# Antibody mutations against a bacterial GIY-YIG domain-containing protein

The target, a bacterial GIY-YIG domain-containing protein: MFYVYVLKSKKDGGLYIGCTNDLKKRIEGHNAGKSSYTKKYIPWQLIYYEAFISKEDAYSREHALKYNAQGLRRLKERLRYTLAQVM

The starting antibody Fv, numbered sequentially along each chain: VH: QVQLVQSGAEVKKPGASVKVSCKASGYTSTRYPMNWMRQAPGQGLEWMGWIVPANGETTYADKFQGRVTFTLDTSISTAYMELSRLRSDDTAVYYCARPSDDDEDFPIIDIWGQGTLVTVSS VL: DVVMTQSPLSLPVTLGQPASISCRSSQSLRDLTPLYELHWYLQKPGQSPQLLIYEADDRFSGVPDRFSGSGSGTDFTLKISRVEAEDVGVYYCMQDLLGLPTFGQGTKLEIK

In silico complex, binder last:
Amino acid sequence: MFYVYVLKSKKDGGLYIGCTNDLKKRIEGHNAGKSSYTKKYIPWQLIYYEAFISKEDAYSREHALKYNAQGLRRLKERLRYTLAQVM
Amino acid sequence: QVQLVQSGAEVKKPGASVKVSCKASGYTSTRYPMNWMRQAPGQGLEWMGWIVPANGETTYADKFQGRVTFTLDTSISTAYMELSRLRSDDTAVYYCARPSDDDEDFPIIDIWGQGTLVTVSS
Amino acid sequence: DVVMTQSPLSLPVTLGQPASISCRSSQSLRDLTPLYELHWYLQKPGQSPQLLIYEADDRFSGVPDRFSGSGSGTDFTLKISRVEAEDVGVYYCMQDLLGLPTFGQGTKLEIK
């Protein structure tokens, strides 16, 4: 399984979109400071993920969220209650 | 380490087309887009667009929409940029560039081809 | 449609002296996806651009520590603490918000 996931920073409320085949390990890595980008905004909270059998489908979806403002905006509309809770 | 090797310099007349190739040597994934930039003599860098290897989707900068086409041949790890209806102000060095594969969710462009000079002269 | 504005466009510097290059964006680079803000590239004469600083303040592998980046939002700065001869070239800031890269005009650093 390949996961396209969304994290929200508890530090500044910023979103992070990634792709992995081991979601738990990847999130633990982000919060342990193993990624140079995400270490600045620890701690991170998983707020959403999608699962795919095909890595190409996962990569295509990751692209649609990272490089298409309309794609991310539509996802944020679907997550309006999630995003309103604390941040 | 991935290297991007581009095709050689070309001289074209106005109205012609040019097709620049960009071959990746070493391992590359379909995860990250291949970008195309250009730089006219004495001028700055200009982004032309990108192509997503995973699904073949393209995005073209507005300035080039309708004149540029990006394609891929994944069997030989090669990206192509074709620019049509060339004008003298299309004289530039054309670059392919992409993020490296070997780490992160970060799409930071750190790998550049050597550049391809295209000269359009009347 | 993010416009990046660099200043100065020409920067003659004496060897061993500091240099500072400013880059301003037309929109805040802190936004909905905090993944990609601002990066700095050096293009040495006759070469392809090479990455110096990513995410405003992180040095890329192999970049000397005399290079530093700072800034956030709309205002960003590249500093060279002591300019060396090999630092000659054109410096570009670049933003890649939502995968739509735009470059500053470039700053040509020369030894005077």

All structures and effects described here are predictions from a model, not verified by measurement.

## Heavy-chain N55T and light-chain D57I

Heavy-chain N55 hydrogen-bonds to target S60, and light-chain D57 forms a salt bridge with target K40. What happens when they become threonine and isoleucine?

Prediction: Predicted affinity is about the same, so the starting design remains the reference for comparison. Both bonds disappear, with T55 resting against target E56 and I57 only grazing K40. Neither bond appears essential.

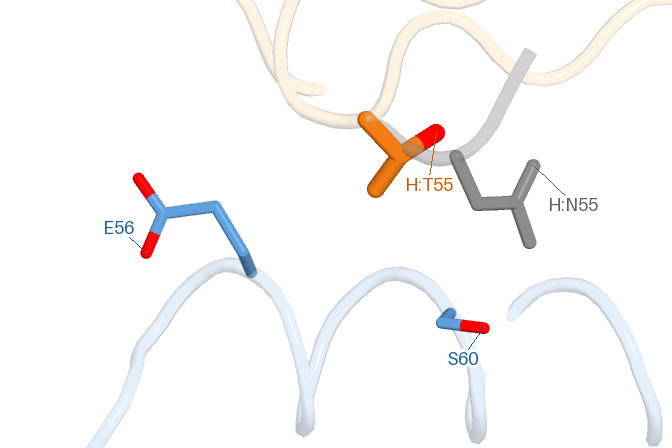
Heavy-chain N55T near target E56 and S60, with the old side chain gray, the new one orange and target residues blue. These views use one predicted model apiece and draw its polar contacts as dashes; a bond that most other predictions lack is treated as absent in the text.

## Light-chain E55A and D58V

Light-chain E55 lies against target Y37 and hydrogen-bonds through its backbone to target K40, which also pairs with light-chain D58. What if these acids become alanine and valine?

Prediction: The predicted effect is positive, and this mutant becomes the reference. A55 keeps both contacts, so they seem not to need glutamate. V58 gives up the salt bridge and merely brushes target S36. The contacts do not explain the gain.

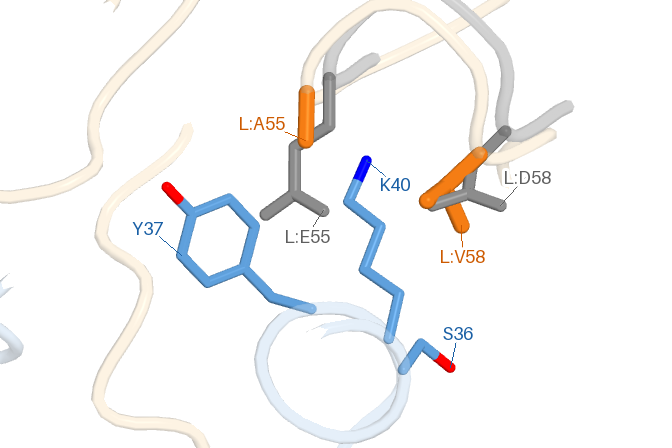
Light-chain E55A and D58V near target S36, Y37 and K40.

## Heavy-chain F106E and light-chain V58N

Heavy-chain F106, in CDR-H3, leans on target Y37, while light-chain V58 hardly reaches target S36. How do glutamate and asparagine compare?

Prediction: Little change in affinity is expected, and the reference stands. E106 contacts target Y16 and Y37, and N58 stays peripheral. An aromatic ring seems dispensable at position 106.

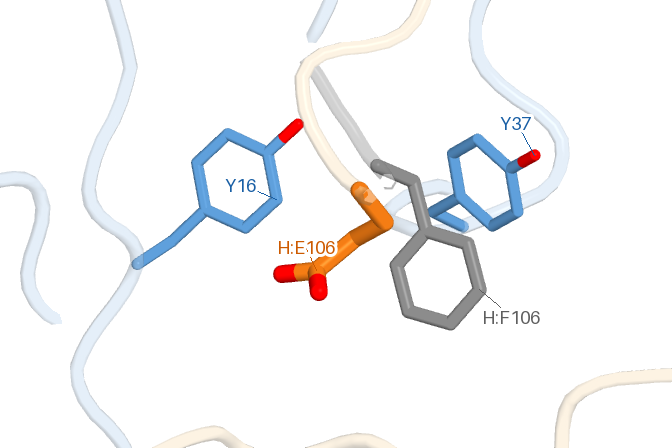
Heavy-chain F106E beside target Y16 and Y37.

## Light-chain L35A and E37F

In CDR-L1, light-chain L35 contacts target Y37 and Y41, and light-chain E37 hydrogen-bonds to that same Y41. What do alanine and phenylalanine do here?

Prediction: The predicted effect is neutral, and neither mutation is kept. A35 retains only target Y37, and F37 finds no stable partner. New contacts may compensate, including a backbone hydrogen bond between light-chain L32 and target L15.

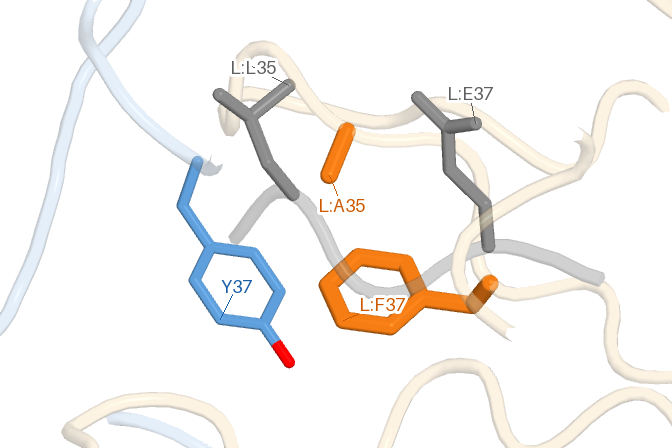
Light-chain L35A and E37F near target Y37, with the old binder laid onto the new pose.

## Heavy-chain D105F and light-chain R30V

Heavy-chain D105 forms a salt bridge with target R26 and hydrogen bonds with target Y5, C19 and K66. Light-chain R30 pairs with target D12 and touches Y41. What follows from substituting phenylalanine and valine?

Prediction: Predicted affinity falls, and the reference stays. The binder shifts, F105 settles against target K34 and S35, and V30 has no lasting contact. Losing the two charge pairs probably contributes, even though heavy-chain D103 takes over the bridge to R26.

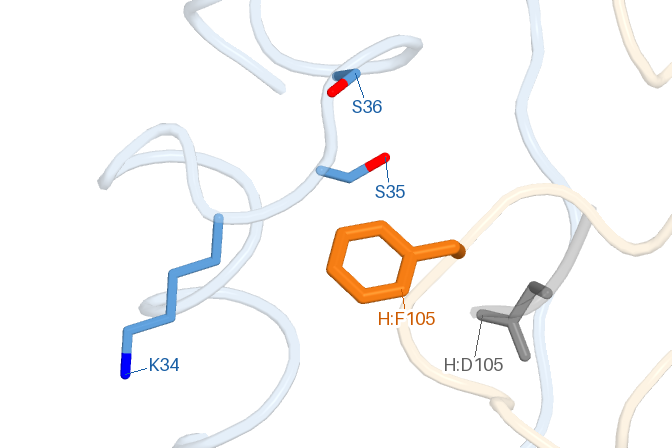
Heavy-chain D105F near target K34, S35 and S36, with the old binder laid onto the new pose.

## Heavy-chain W50F and light-chain D57Y

Heavy-chain W50 sits against target H63 and Y67, and light-chain D57 pairs with target K40. What is the effect of phenylalanine and tyrosine in their places?

Prediction: This pair is expected to reduce affinity and is dropped. F50 scarcely reaches H63, and Y57 touches K40 without a salt bridge. Since the D57I mutant tolerates losing that bridge, the smaller ring at position 50 is the likelier cause, though it is not tested alone.

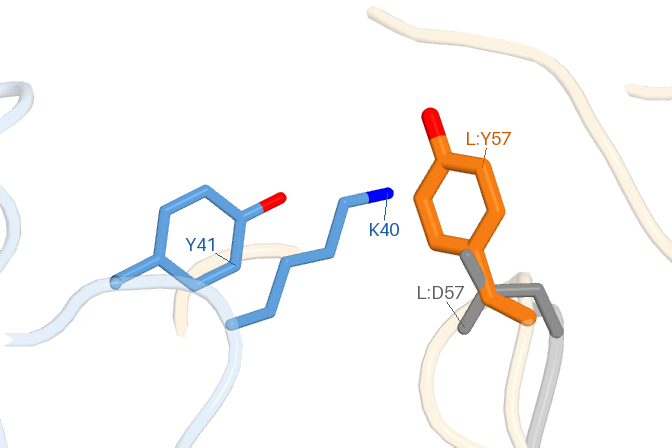
Light-chain D57Y beside target K40 and Y41.

## Heavy-chain D105S and light-chain A55M

Heavy-chain D105 holds its polar network, including target R26, while light-chain A55 contacts target Y37 and K40. What if they become serine and methionine?

Prediction: The predicted effect is negative, leaving the reference in place. S105 only skims target S35, and M55 keeps Y37 but loses the backbone bond to K40. Both a large and a small neutral replacement for D105 accompany a decline, suggesting that its carboxylate matters.

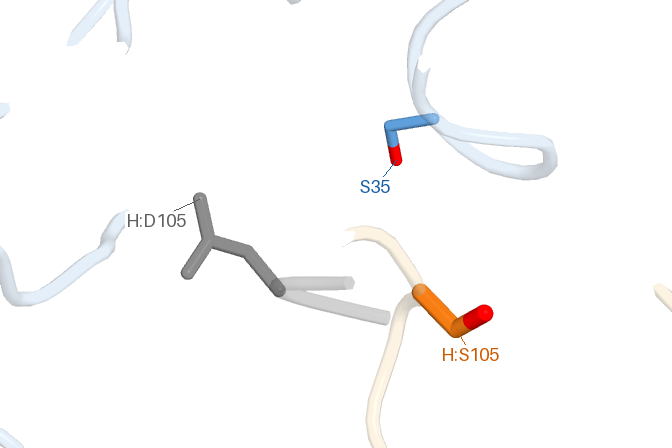
Heavy-chain D105S near target S35, with the old binder laid onto the new pose.

## Heavy-chain V52F and light-chain L35F

Heavy-chain V52, in CDR-H2, touches target H63, and light-chain L35 touches target Y37 and Y41. How does phenylalanine fare at both sites?

Prediction: Predicted affinity rises, giving a new reference. F52 spans Y59, S60 and H63 on a target helix, while F35 nestles among target Y16, Y37, T38, Y41 and W44. The broad rings probably cover these aromatic surfaces more fully, outweighing some contacts lost by heavy-chain D105. Either mutation or both may be responsible.

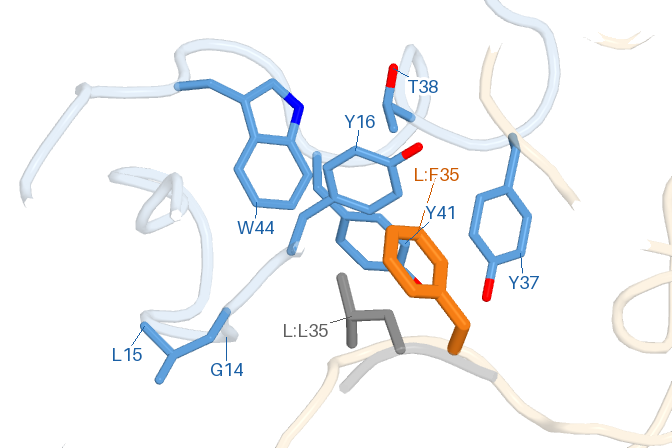
Light-chain L35F among target Y16, Y37, T38, Y41 and W44.

## Light-chain L32Y and V58E

Light-chain L32 shares a backbone hydrogen bond with target L15 and contacts target L72 and K76. Light-chain V58 sits at the edge of target S36. What do tyrosine and glutamate change?

Prediction: The pair is expected to enhance affinity, and both mutations are carried forward. Y32 keeps the backbone bond and lies against target L15, I17, K66 and L72, while E58 forms a salt bridge with target K40. Fuller packing between strand and helix may help. So may the charge pair, although the earlier D58V mutant improves while losing one here.

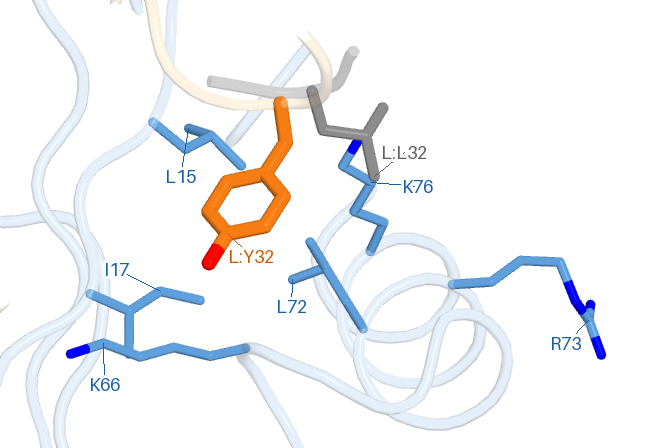
Light-chain L32Y near target L15, I17, K66, L72 and K76.

## Heavy-chain P33N and P107D

Heavy-chain P33 rests on target H63, and heavy-chain P107 makes only glancing contact with target K66 and Y67. What happens with asparagine and aspartate instead?

Prediction: The predicted effect is positive, and the reference takes both mutations. N33 hydrogen-bonds to H63, while D107 bonds to target Y37 and forms a salt bridge with K66. Heavy-chain E104 also moves from target S35 and S36 to T20 and R26. The gain plausibly comes from polar bonds that proline side chains cannot make.

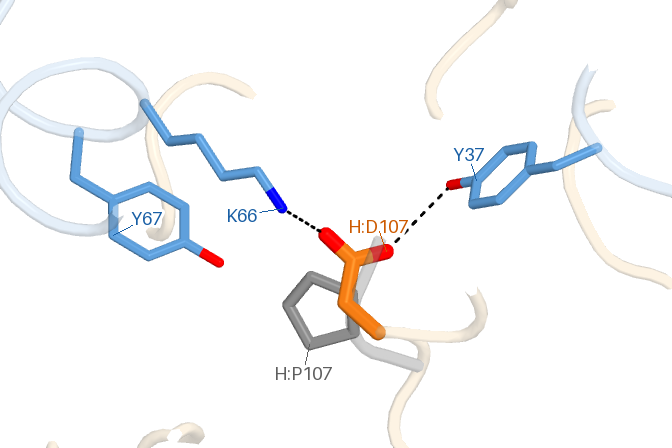
Heavy-chain P107D beside target Y37, K66 and Y67.

## Heavy-chain T30I and D107E

Heavy-chain T30 lightly touches target E56 and Y59, and heavy-chain D107 links target Y37 and K66. How do the larger isoleucine and glutamate compare?

Prediction: Predicted affinity holds steady, as does the reference. I30 sits more closely against E56 and Y59. E107 keeps the K66 salt bridge but loses the Y37 bond, hinting that charge matters more than exact length here.

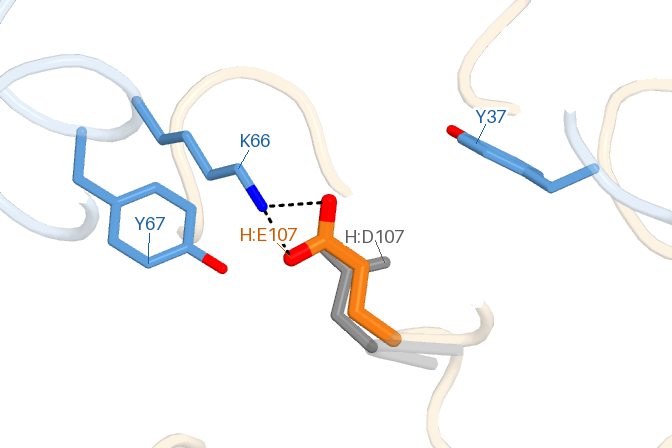
Heavy-chain D107E beside target Y37, K66 and Y67.

## Heavy-chain R31G and light-chain T33M

Heavy-chain R31 lies along target Y59 and pairs with target E62, though close to the like charge of K66. Light-chain T33 just reaches target L15. What if they become glycine and methionine?

Prediction: Predicted affinity falls, and neither mutation is retained. G31 loses the salt bridge and most contact with Y59, while M33 remains marginal. Heavy-chain F52 and light-chain F35 also lose some packing. Removing the arginine is the more probable cause.

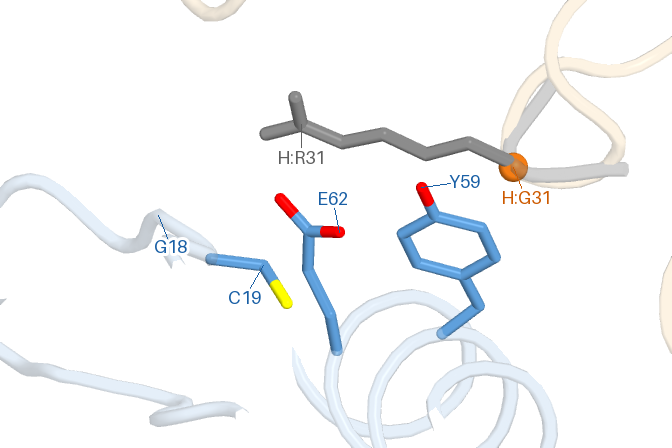
Heavy-chain R31G near target G18, C19, Y59 and E62.

## Heavy-chain A54H and E104Q

Heavy-chain A54 touches target E56, while heavy-chain E104 hydrogen-bonds to target T20 and lies against R26. What do histidine and glutamine bring?

Prediction: The predicted effect is strongly negative, so the reference stays. H54 bonds to target S60 and the E56 backbone, but Q104 leaves T20 and R26. Losing an acid beside that arginine may be costly, as may extra bulk at position 54. This mutant cannot separate the two.

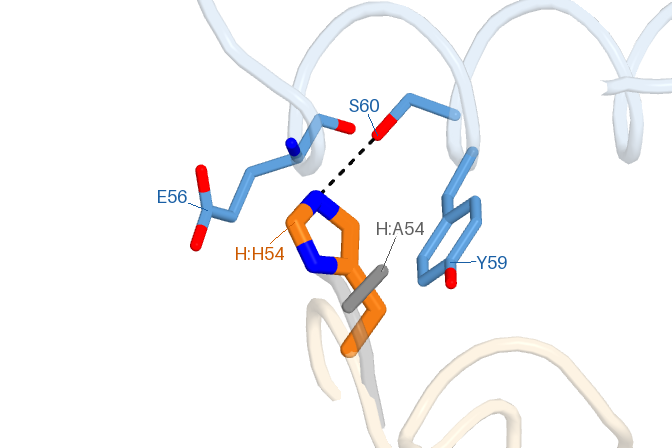
Heavy-chain A54H near target E56, Y59 and S60.

## Heavy-chain A54V and D107E

With heavy-chain A54 against target E56, and heavy-chain D107 bonded to target Y37 and K66, what follows from valine and glutamate?

Prediction: Expected affinity is essentially unchanged, and the mutant is not adopted. V54 contacts target E56 and Y59, and E107 again keeps the K66 bridge, despite nearing the like charge of target E62. Modest growth seems tolerable at both positions.

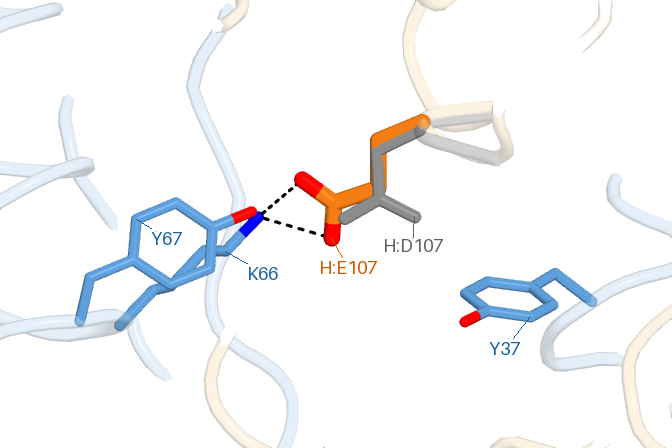
Heavy-chain D107E with target Y37, K66 and Y67.

## Heavy-chain A54R and light-chain R30K

Heavy-chain A54 neighbors the acidic target E56, and light-chain R30 forms a salt bridge with target D12. How do arginine and lysine fare in their places?

Prediction: Predicted affinity falls sharply, and the reference stands. K30 preserves its bridge, but R54 touches E56 without forming one. Heavy-chain F52, N55 and D107 lose contacts with target Y59, S60 and Y37, respectively. The long arginine may unsettle the fit, though the contacts do not fully explain so large a drop.

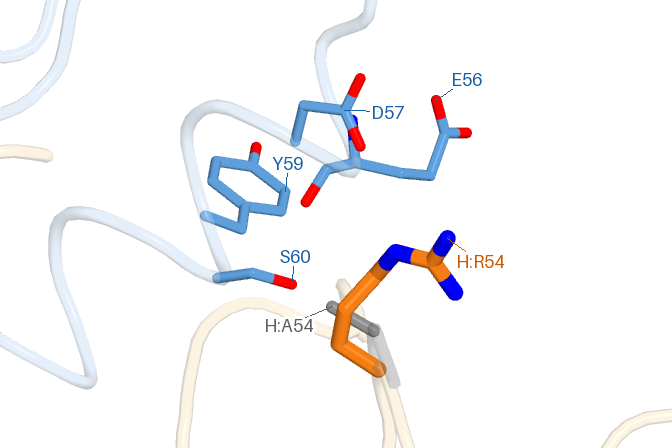
Heavy-chain A54R near target E56, D57, Y59 and S60.

## Heavy-chain A54K and E57V

Heavy-chain A54 contacts target E56, while heavy-chain E57 only grazes target H63. What happens when they become lysine and valine?

Prediction: The pair is expected to reduce affinity and is not kept. K54 makes no salt bridge with E56, and V57 has no consistent partner. Heavy-chain N55 and D107 again lose hydrogen bonds, but the neutral A54V and D107E mutant lacks those too. A long, basic side chain may simply fit position 54 poorly.

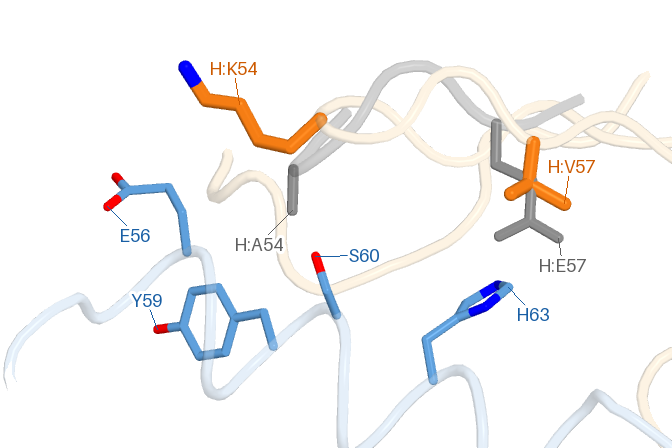
Heavy-chain A54K and E57V near target E56, Y59, S60 and H63.

## The final reference

The best design carries heavy-chain P33N, V52F and P107D with light-chain L32Y, L35F, E55A and D58E, the last by way of valine. Its predicted affinity is far above that of the start, and its interface is modelled with confidence.

Its sequence: VH: QVQLVQSGAEVKKPGASVKVSCKASGYTSTRYNMNWMRQAPGQGLEWMGWIFPANGETTYADKFQGRVTFTLDTSISTAYMELSRLRSDDTAVYYCARPSDDDEDFDIIDIWGQGTLVTVSS VL: DVVMTQSPLSLPVTLGQPASISCRSSQSLRDYTPFYELHWYLQKPGQSPQLLIYAADERFSGVPDRFSGSGSGTDFTLKISRVEAEDVGVYYCMQDLLGLPTFGQGTKLEIK

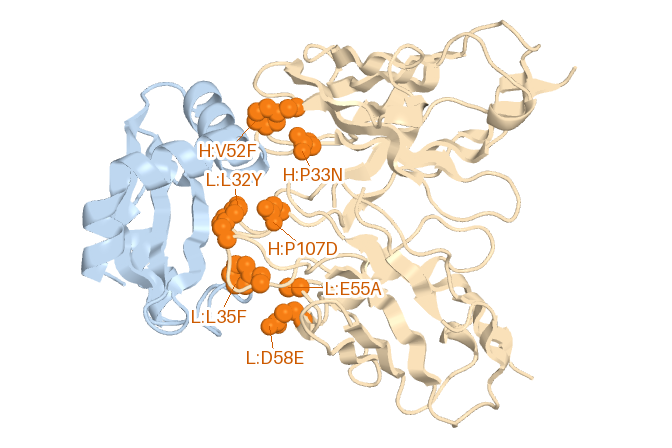
The final complex, with the target pale blue, the binder pale orange and side chains that differ from the start as orange spheres.

## What does this target want from a binder?

The predictions favor aromatic side chains on three surfaces: heavy-chain W50 and F52 on the helix around target H63, light-chain F35 among the target's tyrosines and W44, and light-chain Y32 between target L15, I17 and L72.

They also favor matched charges and polar partners. Acids at heavy-chain 104 and 105 face target R26, and either acid at heavy-chain 107 pairs with target K66. Heavy-chain R31 and N33 meet target E62 and H63, and light-chain R30 meets target D12. Light-chain D57 and E58 pair with target K40, though neither bridge seems essential, and alanine suffices at light-chain 55.

The predictions disfavor neutralizing heavy-chain E104 or D105, shrinking heavy-chain R31 or W50, and placing histidine, arginine or lysine at heavy-chain 54, where a small side chain seems preferable despite the nearby target acid. Because every mutant changes two residues, each single-position preference remains an inference.